# Designing a nanobody against a RelE/ParE family toxin

How can a binder cover exposed hydrophobic side chains while also satisfying the charges, hydroxyls and backbone groups beside them? That is the chemical problem posed by this site, where a strand meets helices on a bacterial RelE/ParE family toxin from a type II toxin-antitoxin system. Every structure and outcome here is computed, and none comes from measurement.

Target sequence: MYRKVTFYTTSDGKCPVAEFIDSQPAKVAQKIAWVLKAVQEIEKVPKTYFKKLSDTDFYEVRIELGGNIYRLLGFFHNGNIVILTNGFQKKTQKTPKSEIEVCEARMKDFLKRSKENGK

Starting nanobody (VHH, 119 residues): QLQLVETGGGLVKPGGSLRLSCVVSGFALEFYPMAWVRQAPGKELEWVSSIDSGLDSTYYEDSVKGRFTISTDNAKNTLYLQMSSLKPEDTAVYYCARNWYNLGDRRYWGQGTQVTVSS

Predicted starting complex, target first:
């Protein structure tokens, strides 16, 4: 295993990526899980599944099924941990700026609370 | 179809040990924080332990620290609770849960397994 993938939780314990996946059809959720396992287990993950966003420290998990395009955004923590913060269905060629801003806010929240001894 | 199934409960004398198992289908538990929650007769639900496999972090309620160990087997999609030095006050129905912090959402809870600690 080359990476560990996990989901960001809010201070009150909600999990936005889980809520996004839970809102999708079962086949989409299954494909997302398959891609997440590939991100963990493949040393050089093809850019079709996992790609760094230009001009950011953020990464994009890339899922396609039946002509529909889904993305999960996240960041690396402690070298090999990938923290996924938000998911969305992609409607345009570019990742929406608003989703990048959500990822950044959640990364800051995660880092702040990891210093607060798990509260 | 999403399902969490607890097993391993039973009757045990004080000082004894049990290992609870929770087999999960419908989602890959390795990506989500997971918990054991219990309810003693006439009492409210009590969080017992939680695990975040991606952060390699485990958490325990004070009264079970040093006696209980939470773990996962991600290949089997199974959550465990190893219980030792059991006391009568550990008598409860034990539930495996995701999203346990949202009591209004029980879609990701198992049916429970009874643990009875008695002479």

Numbering runs sequentially along each chain and follows no antibody scheme. All three binding loops, CDR1, CDR2 and CDR3, reach the target in the starting model. Each trial edits the best design so far and is compared with it, and only improvements are carried forward.

## Around target Thr9 and Asp22

Problem 1. Does P33E make the binder stick better to the target?

Solution. No, predicted binding is worse. Pro33 in CDR1 rests against target Thr9, whereas the glutamate variant cannot be placed reliably on the target. Trading a rigid, neutral ring for a flexible acid may be costly in the surroundings that the starting design provides.

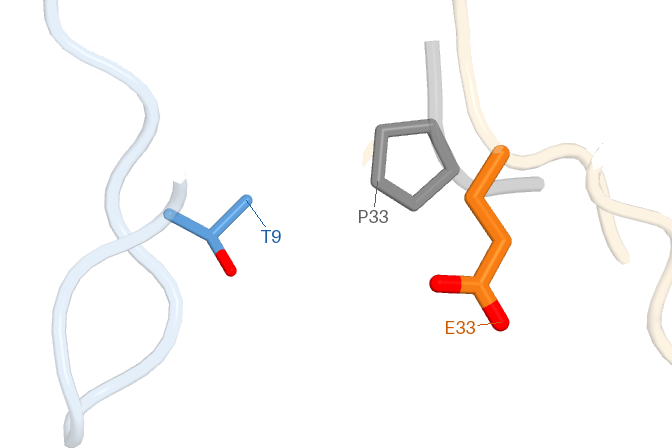
P33E beside target Thr9, with the old side chain in gray, the new one in orange and the target's residues in blue. Throughout, dashed lines are the polar contacts of just the one model drawn; the discussion ignores those that don't recur across predictions.

Problem 2. True or false: the R98N variant would outperform the best design so far.

Solution. False, it is predicted to underperform. Arg98 in CDR3 forms a salt bridge with Asp22 on a target helix, and the variant has no well-defined binding mode. Asparagine is shorter and neutral, so the likely cost is the loss of that charge pairing.

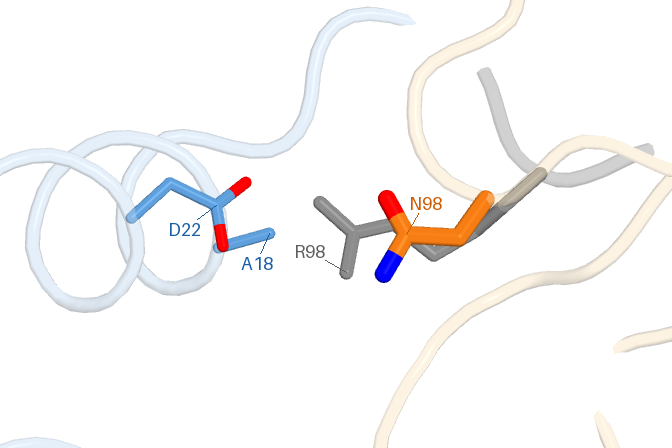
R98N with target Ala18 and Asp22.

Problem 3. What is the expected effect of R98P on binding?

Solution. It is expected to diminish binding. Proline cannot reproduce the arginine's salt bridge to target Asp22, and the modelled complex is again uncertain. Its ring may also strain the loop, but the missing positive side chain is the simplest explanation for both results at this position.

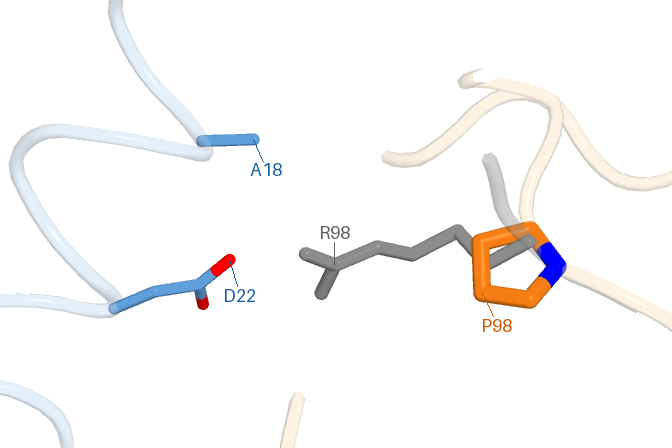
R98P laid onto the earlier design's pose, near target Ala18 and Asp22.

Problem 4. Is Y108D positive, negative or null for affinity?

Solution. Negative, the prediction says. Tyr108 in CDR3 lies against target Asp22 and hydrogen bonds to it. Aspartate would bring one negative charge near another, although repulsion remains an inference because the variant's placement is unclear.

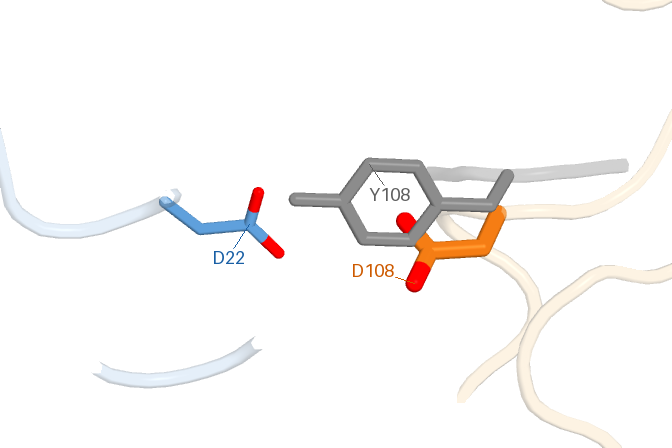
Y108D and target Asp22.

## The target strand and its hydrophobic neighbors

Problem 5. Does L55V give the binder a better grip?

Solution. No, modelled binding gets worse. Leu55 in CDR2 nestles against target Thr6, Ile81 and Phe110, a largely nonpolar patch. The valine variant yields no dependable arrangement. Valine is also hydrophobic, but it is shorter and branches next to the backbone, so it probably cannot reach across the patch.

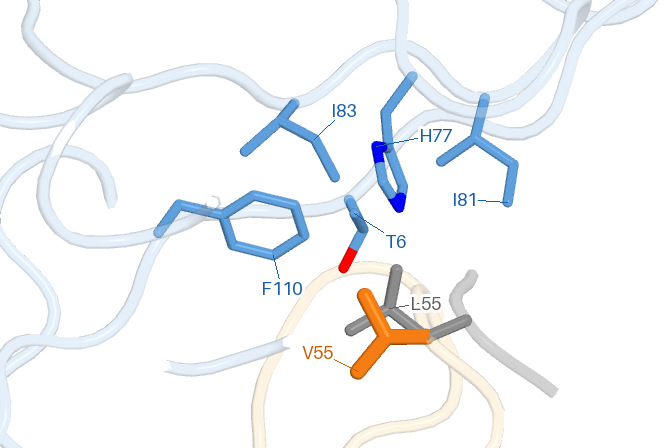
L55V among target Thr6, His77, Ile81, Ile83 and Phe110.

Problem 6. True or false: F31Y would beat the best design so far at binding the target.

Solution. False, it is computed to fall behind. Phe31 in CDR1 sits among target Val5, Phe7, Leu36, Lys37 and Gln40, and its backbone hydrogen bonds to that of target Phe7. With tyrosine, the binder's position becomes uncertain. The added hydroxyl may lack room or a polar partner in this mostly hydrophobic pocket.

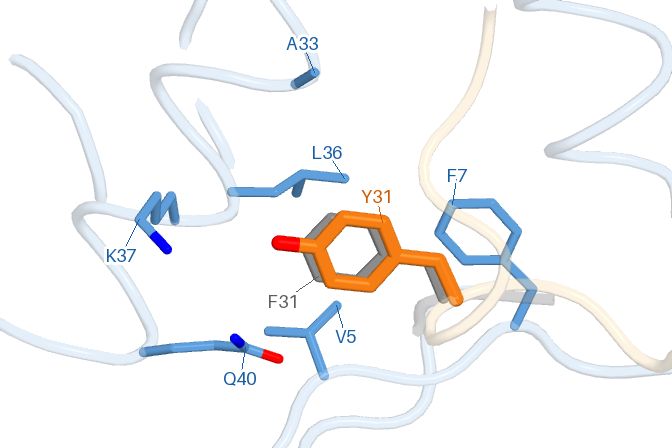
F31Y with target Val5, Phe7, Ala33, Leu36, Lys37 and Gln40.

Problem 7. What is G54S expected to do to binding?

Solution. It is expected to weaken it. Gly54 in CDR2 only grazes target Lys4, Val5, Thr6 and Ile81, yet serine leaves the complex poorly defined. Glycine may allow a close approach to the strand, or a loop shape that other residues adopt less easily.

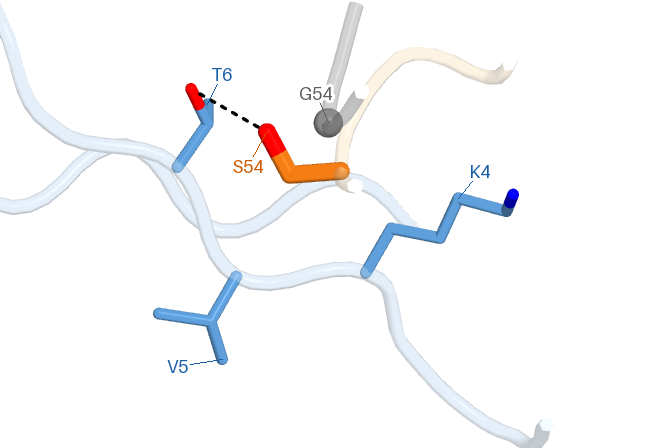
G54S beside target Lys4, Val5 and Thr6.

Problem 8. How would you rate G54R for affinity: positive, negative or null?

Solution. Negative, with a large predicted loss. The glycine's light contact with the target strand gives way to no trustworthy placement at all. Arginine is much bulkier than serine and fares worse, which fits a shortage of space. Its charge might also be unwelcome near target Lys4.

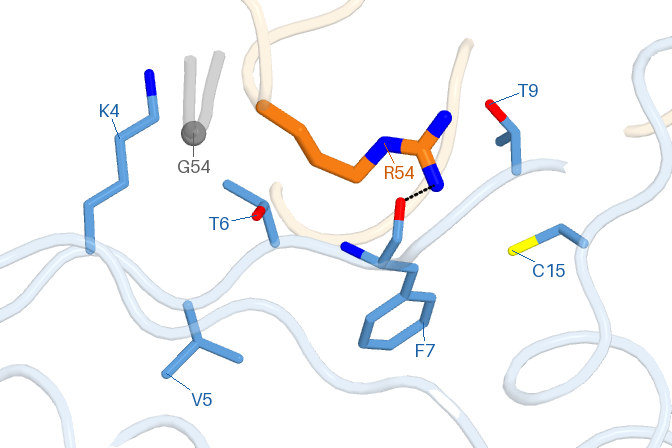
G54R with target Lys4, Val5, Thr6, Phe7, Thr9 and Cys15.

## Polar contacts of CDR2 and CDR3

Problem 9. Does Y108T help the binder hold the target?

Solution. No, predicted binding stays roughly where it was. Threonine gives up the tyrosine's hydrogen bond and packing with target Asp22 and makes no lasting contact in return. Those interactions therefore look dispensable, and their loss alone is unlikely to explain Y108D.

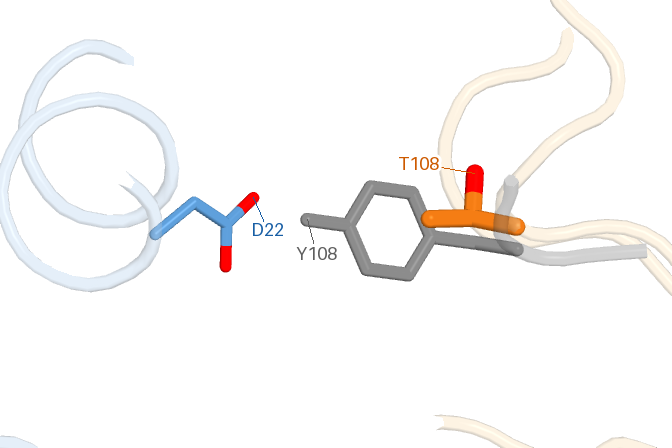
Y108T near target Asp22.

Problem 10. True or false: the D52E variant would outperform the best design so far.

Solution. False, the two are predicted to tie. Asp52 in CDR2 hydrogen bonds to target Thr6, while the longer glutamate bonds to target Thr9. Elsewhere, binder Pro33 gains contact with target Cys15, and binder Asn99 hydrogen bonds to target Asp22. Lengthening the acid seems to rearrange the contacts for no net benefit.

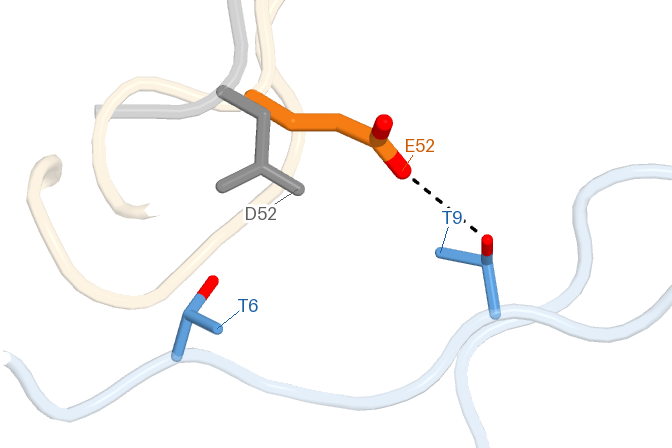
D52E with target Thr6 and Thr9.

Problem 11. In short, what effect should D56S have on binding?

Solution. Essentially none is expected. Asp56 in CDR2 merely brushes target Lys4 in this model, and serine has no consistent target partner. There appears to be little to lose.

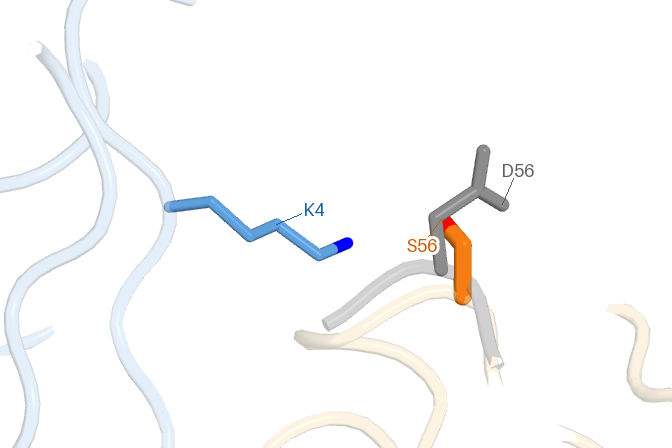
D56S beside target Lys4.

Problem 12. Does Y108N rate as positive, negative or null for affinity?

Solution. Negative, by prediction. The tyrosine's contacts with target Asp22 have no clear replacement, since the variant cannot be positioned with confidence. Asparagine is neutral, so repulsion cannot account for every loss here. The contacts do not explain why threonine is tolerated while asparagine and aspartate are not.

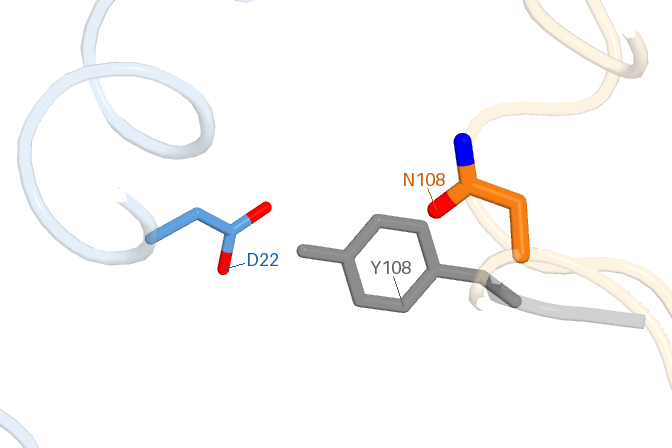
Y108N and target Asp22.

Problem 13. Does D52N make the binder stick better?

Solution. Yes, it improves predicted binding, and this variant becomes the best design so far. Asparagine keeps the aspartate's hydrogen bond to target Thr6, and binder Tyr59 gains contact with target Lys119. An amide of similar size can serve the same partner while costing less to remove from water. Since glutamate brings no gain, shedding the charge is a plausible reason.

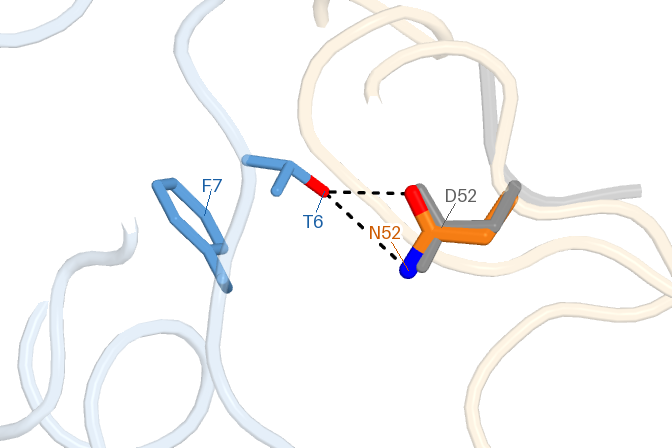
D52N with target Thr6 and Phe7.

## CDR1 and the flanking loops

Problem 14. True or false: adding Y32F would outperform D52N alone.

Solution. False, it is expected to underperform. Tyr32 in CDR1 lies against target Phe7 and Ala18, and phenylalanine does the same. Binder Glu30 even regains a salt bridge with target Lys37 that is present in the starting model. The hydroxyl seems to matter, but the target contacts do not reveal why.

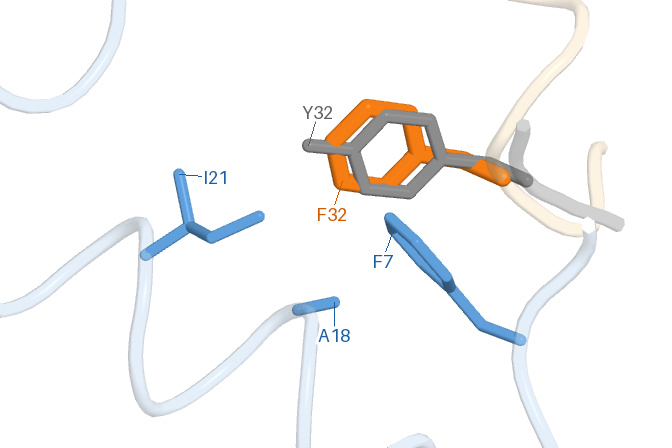
Y32F with target Phe7, Ala18 and Ile21.

Problem 15. What is the expected effect of D56G?

Solution. It is expected to leave binding about the same. In the D52N design, binder Asp56 forms a salt bridge with target Lys4. Glycine makes no stable target contact, while binder Glu30 again pairs with target Lys37. One bridge may offset the other, or Asp56 may simply contribute little, as D56S also suggests.

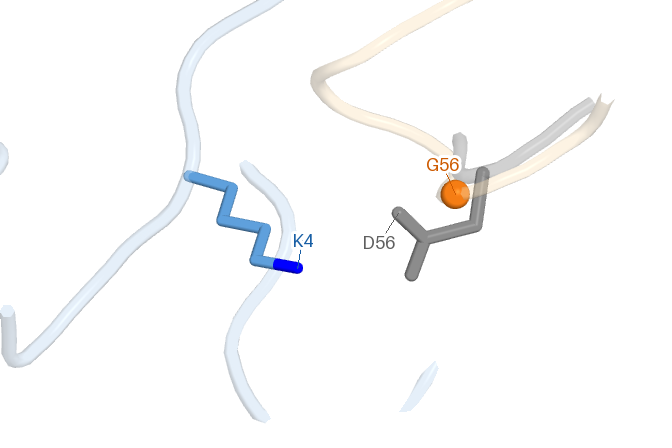
D56G near target Lys4.

Problem 16. With D52N in place, is P33E positive, negative or null for affinity?

Solution. Positive, the prediction says, so P33E/D52N is now the best design so far. Proline and glutamate each make only glancing contact with target Thr9, but binder Phe31 gains a backbone hydrogen bond to target Thr6. Removing proline may let CDR1 settle against the strand.

The same edit is unfavorable in the first trial, and the two backgrounds differ only by D52N. One possible reason is that binder Glu33 is repelled by an acid at binder position 52 but tolerates an amide there.

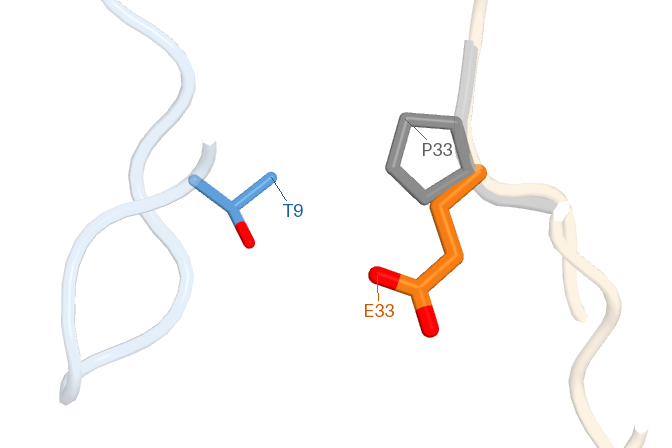
P33E in the D52N design, beside target Thr9.

Problem 17. Does A28E tighten the binder's hold?

Solution. No, predicted binding is far worse. Ala28 in CDR1 just skims target Lys37, so glutamate might look like a salt bridge partner, yet no convincing complex emerges. The larger, charged side chain may crowd the target helix or disturb the loop that carries binder Phe31.

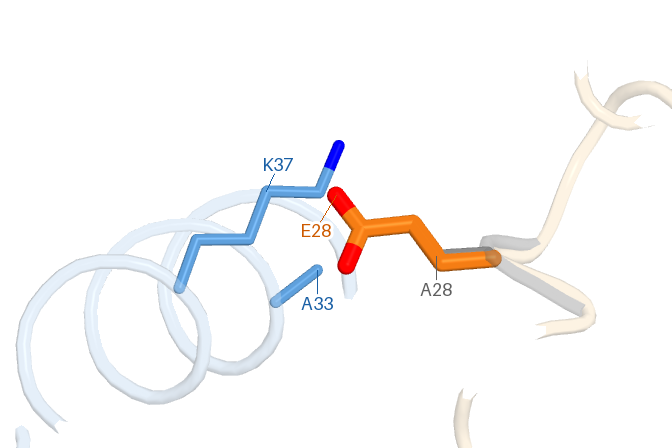
A28E laid onto the earlier design's pose, with target Ala33 and Lys37.

Problem 18. True or false: Y101R would improve on the best design so far.

Solution. True, it is predicted to bind better, and P33E/D52N/Y101R is carried forward. Tyr101 in CDR3 leans on target Gly13 and Lys14 and hydrogen bonds to the Gly13 backbone. Arginine keeps only the packing against Gly13, so direct contacts do not explain the gain. Longer-range attraction to nearby target Asp12 is conceivable, though no salt bridge appears.

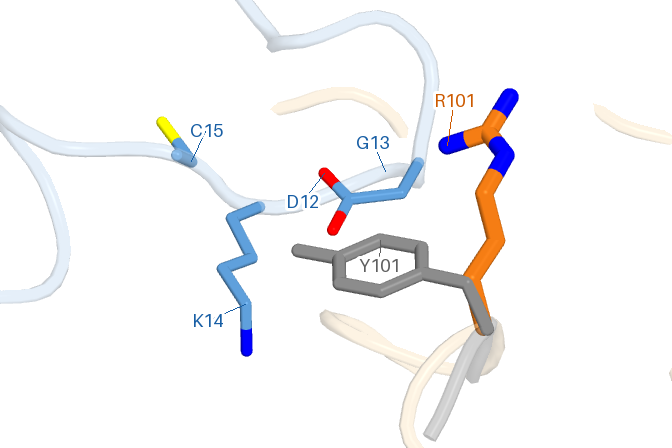
Y101R beside target Asp12, Gly13, Lys14 and Cys15.

Problem 19. How does F31L rate for affinity: positive, negative or null?

Solution. Negative, and the computed loss is large. Leucine still touches target Val5, Phe7 and Leu36. It loses the phenylalanine's packing against target Lys37 and Gln40, along with the backbone hydrogen bonds to target Thr6 and Phe7. The flat ring probably both fills the pocket and holds the binder's backbone against the strand.

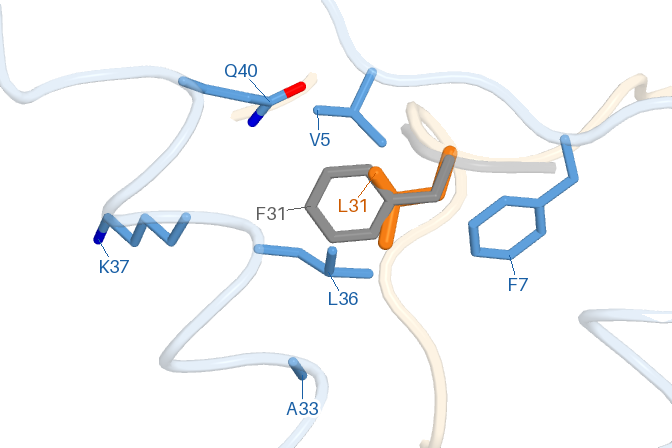
F31L among target Val5, Phe7, Ala33, Leu36, Lys37 and Gln40.

## The whole interface

The best design overall is P33E/D52N/Y101R, which is predicted to bind far better than the start and has a confidently modelled interface.

Final sequence: QLQLVETGGGLVKPGGSLRLSCVVSGFALEFYEMAWVRQAPGKELEWVSSINSGLDSTYYEDSVKGRFTISTDNAKNTLYLQMSSLKPEDTAVYYCARNWRNLGDRRYWGQGTQVTVSS

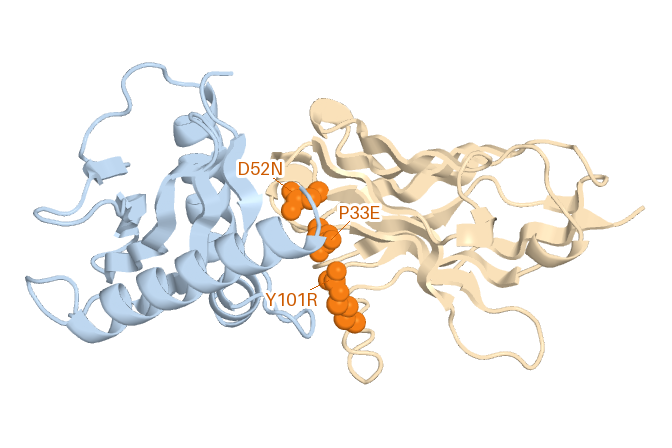
The final complex, with the target in pale blue, the binder in pale orange and the side chains changed by P33E/D52N/Y101R as orange spheres.

## What this target wants from a binder

The predictions favor an interface built around binder Phe31, with its ring between the target's strand and helix and its backbone bonded to the strand. Neither tyrosine nor leucine matches it. They also favor binder Tyr32, hydroxyl included, against target Phe7 and Ala18, the full reach of binder Leu55 toward target Ile81 and Phe110, and a long positive side chain, binder Arg98, opposite target Asp22.

Around these anchors, the models prefer a neutral amide at binder position 52 to bond with target Thr6, glutamate at position 33 once that amide is present, and arginine at position 101 beside the target loop. Binder position 56 accepts serine or glycine, while position 108 accepts tyrosine or threonine.

The predictions argue against giving binder Gly54 a side chain, especially a large one, against glutamate at binder position 28, and against aspartate or asparagine at position 108. They also disfavor placing glutamate at binder position 33 while position 52 is still aspartate.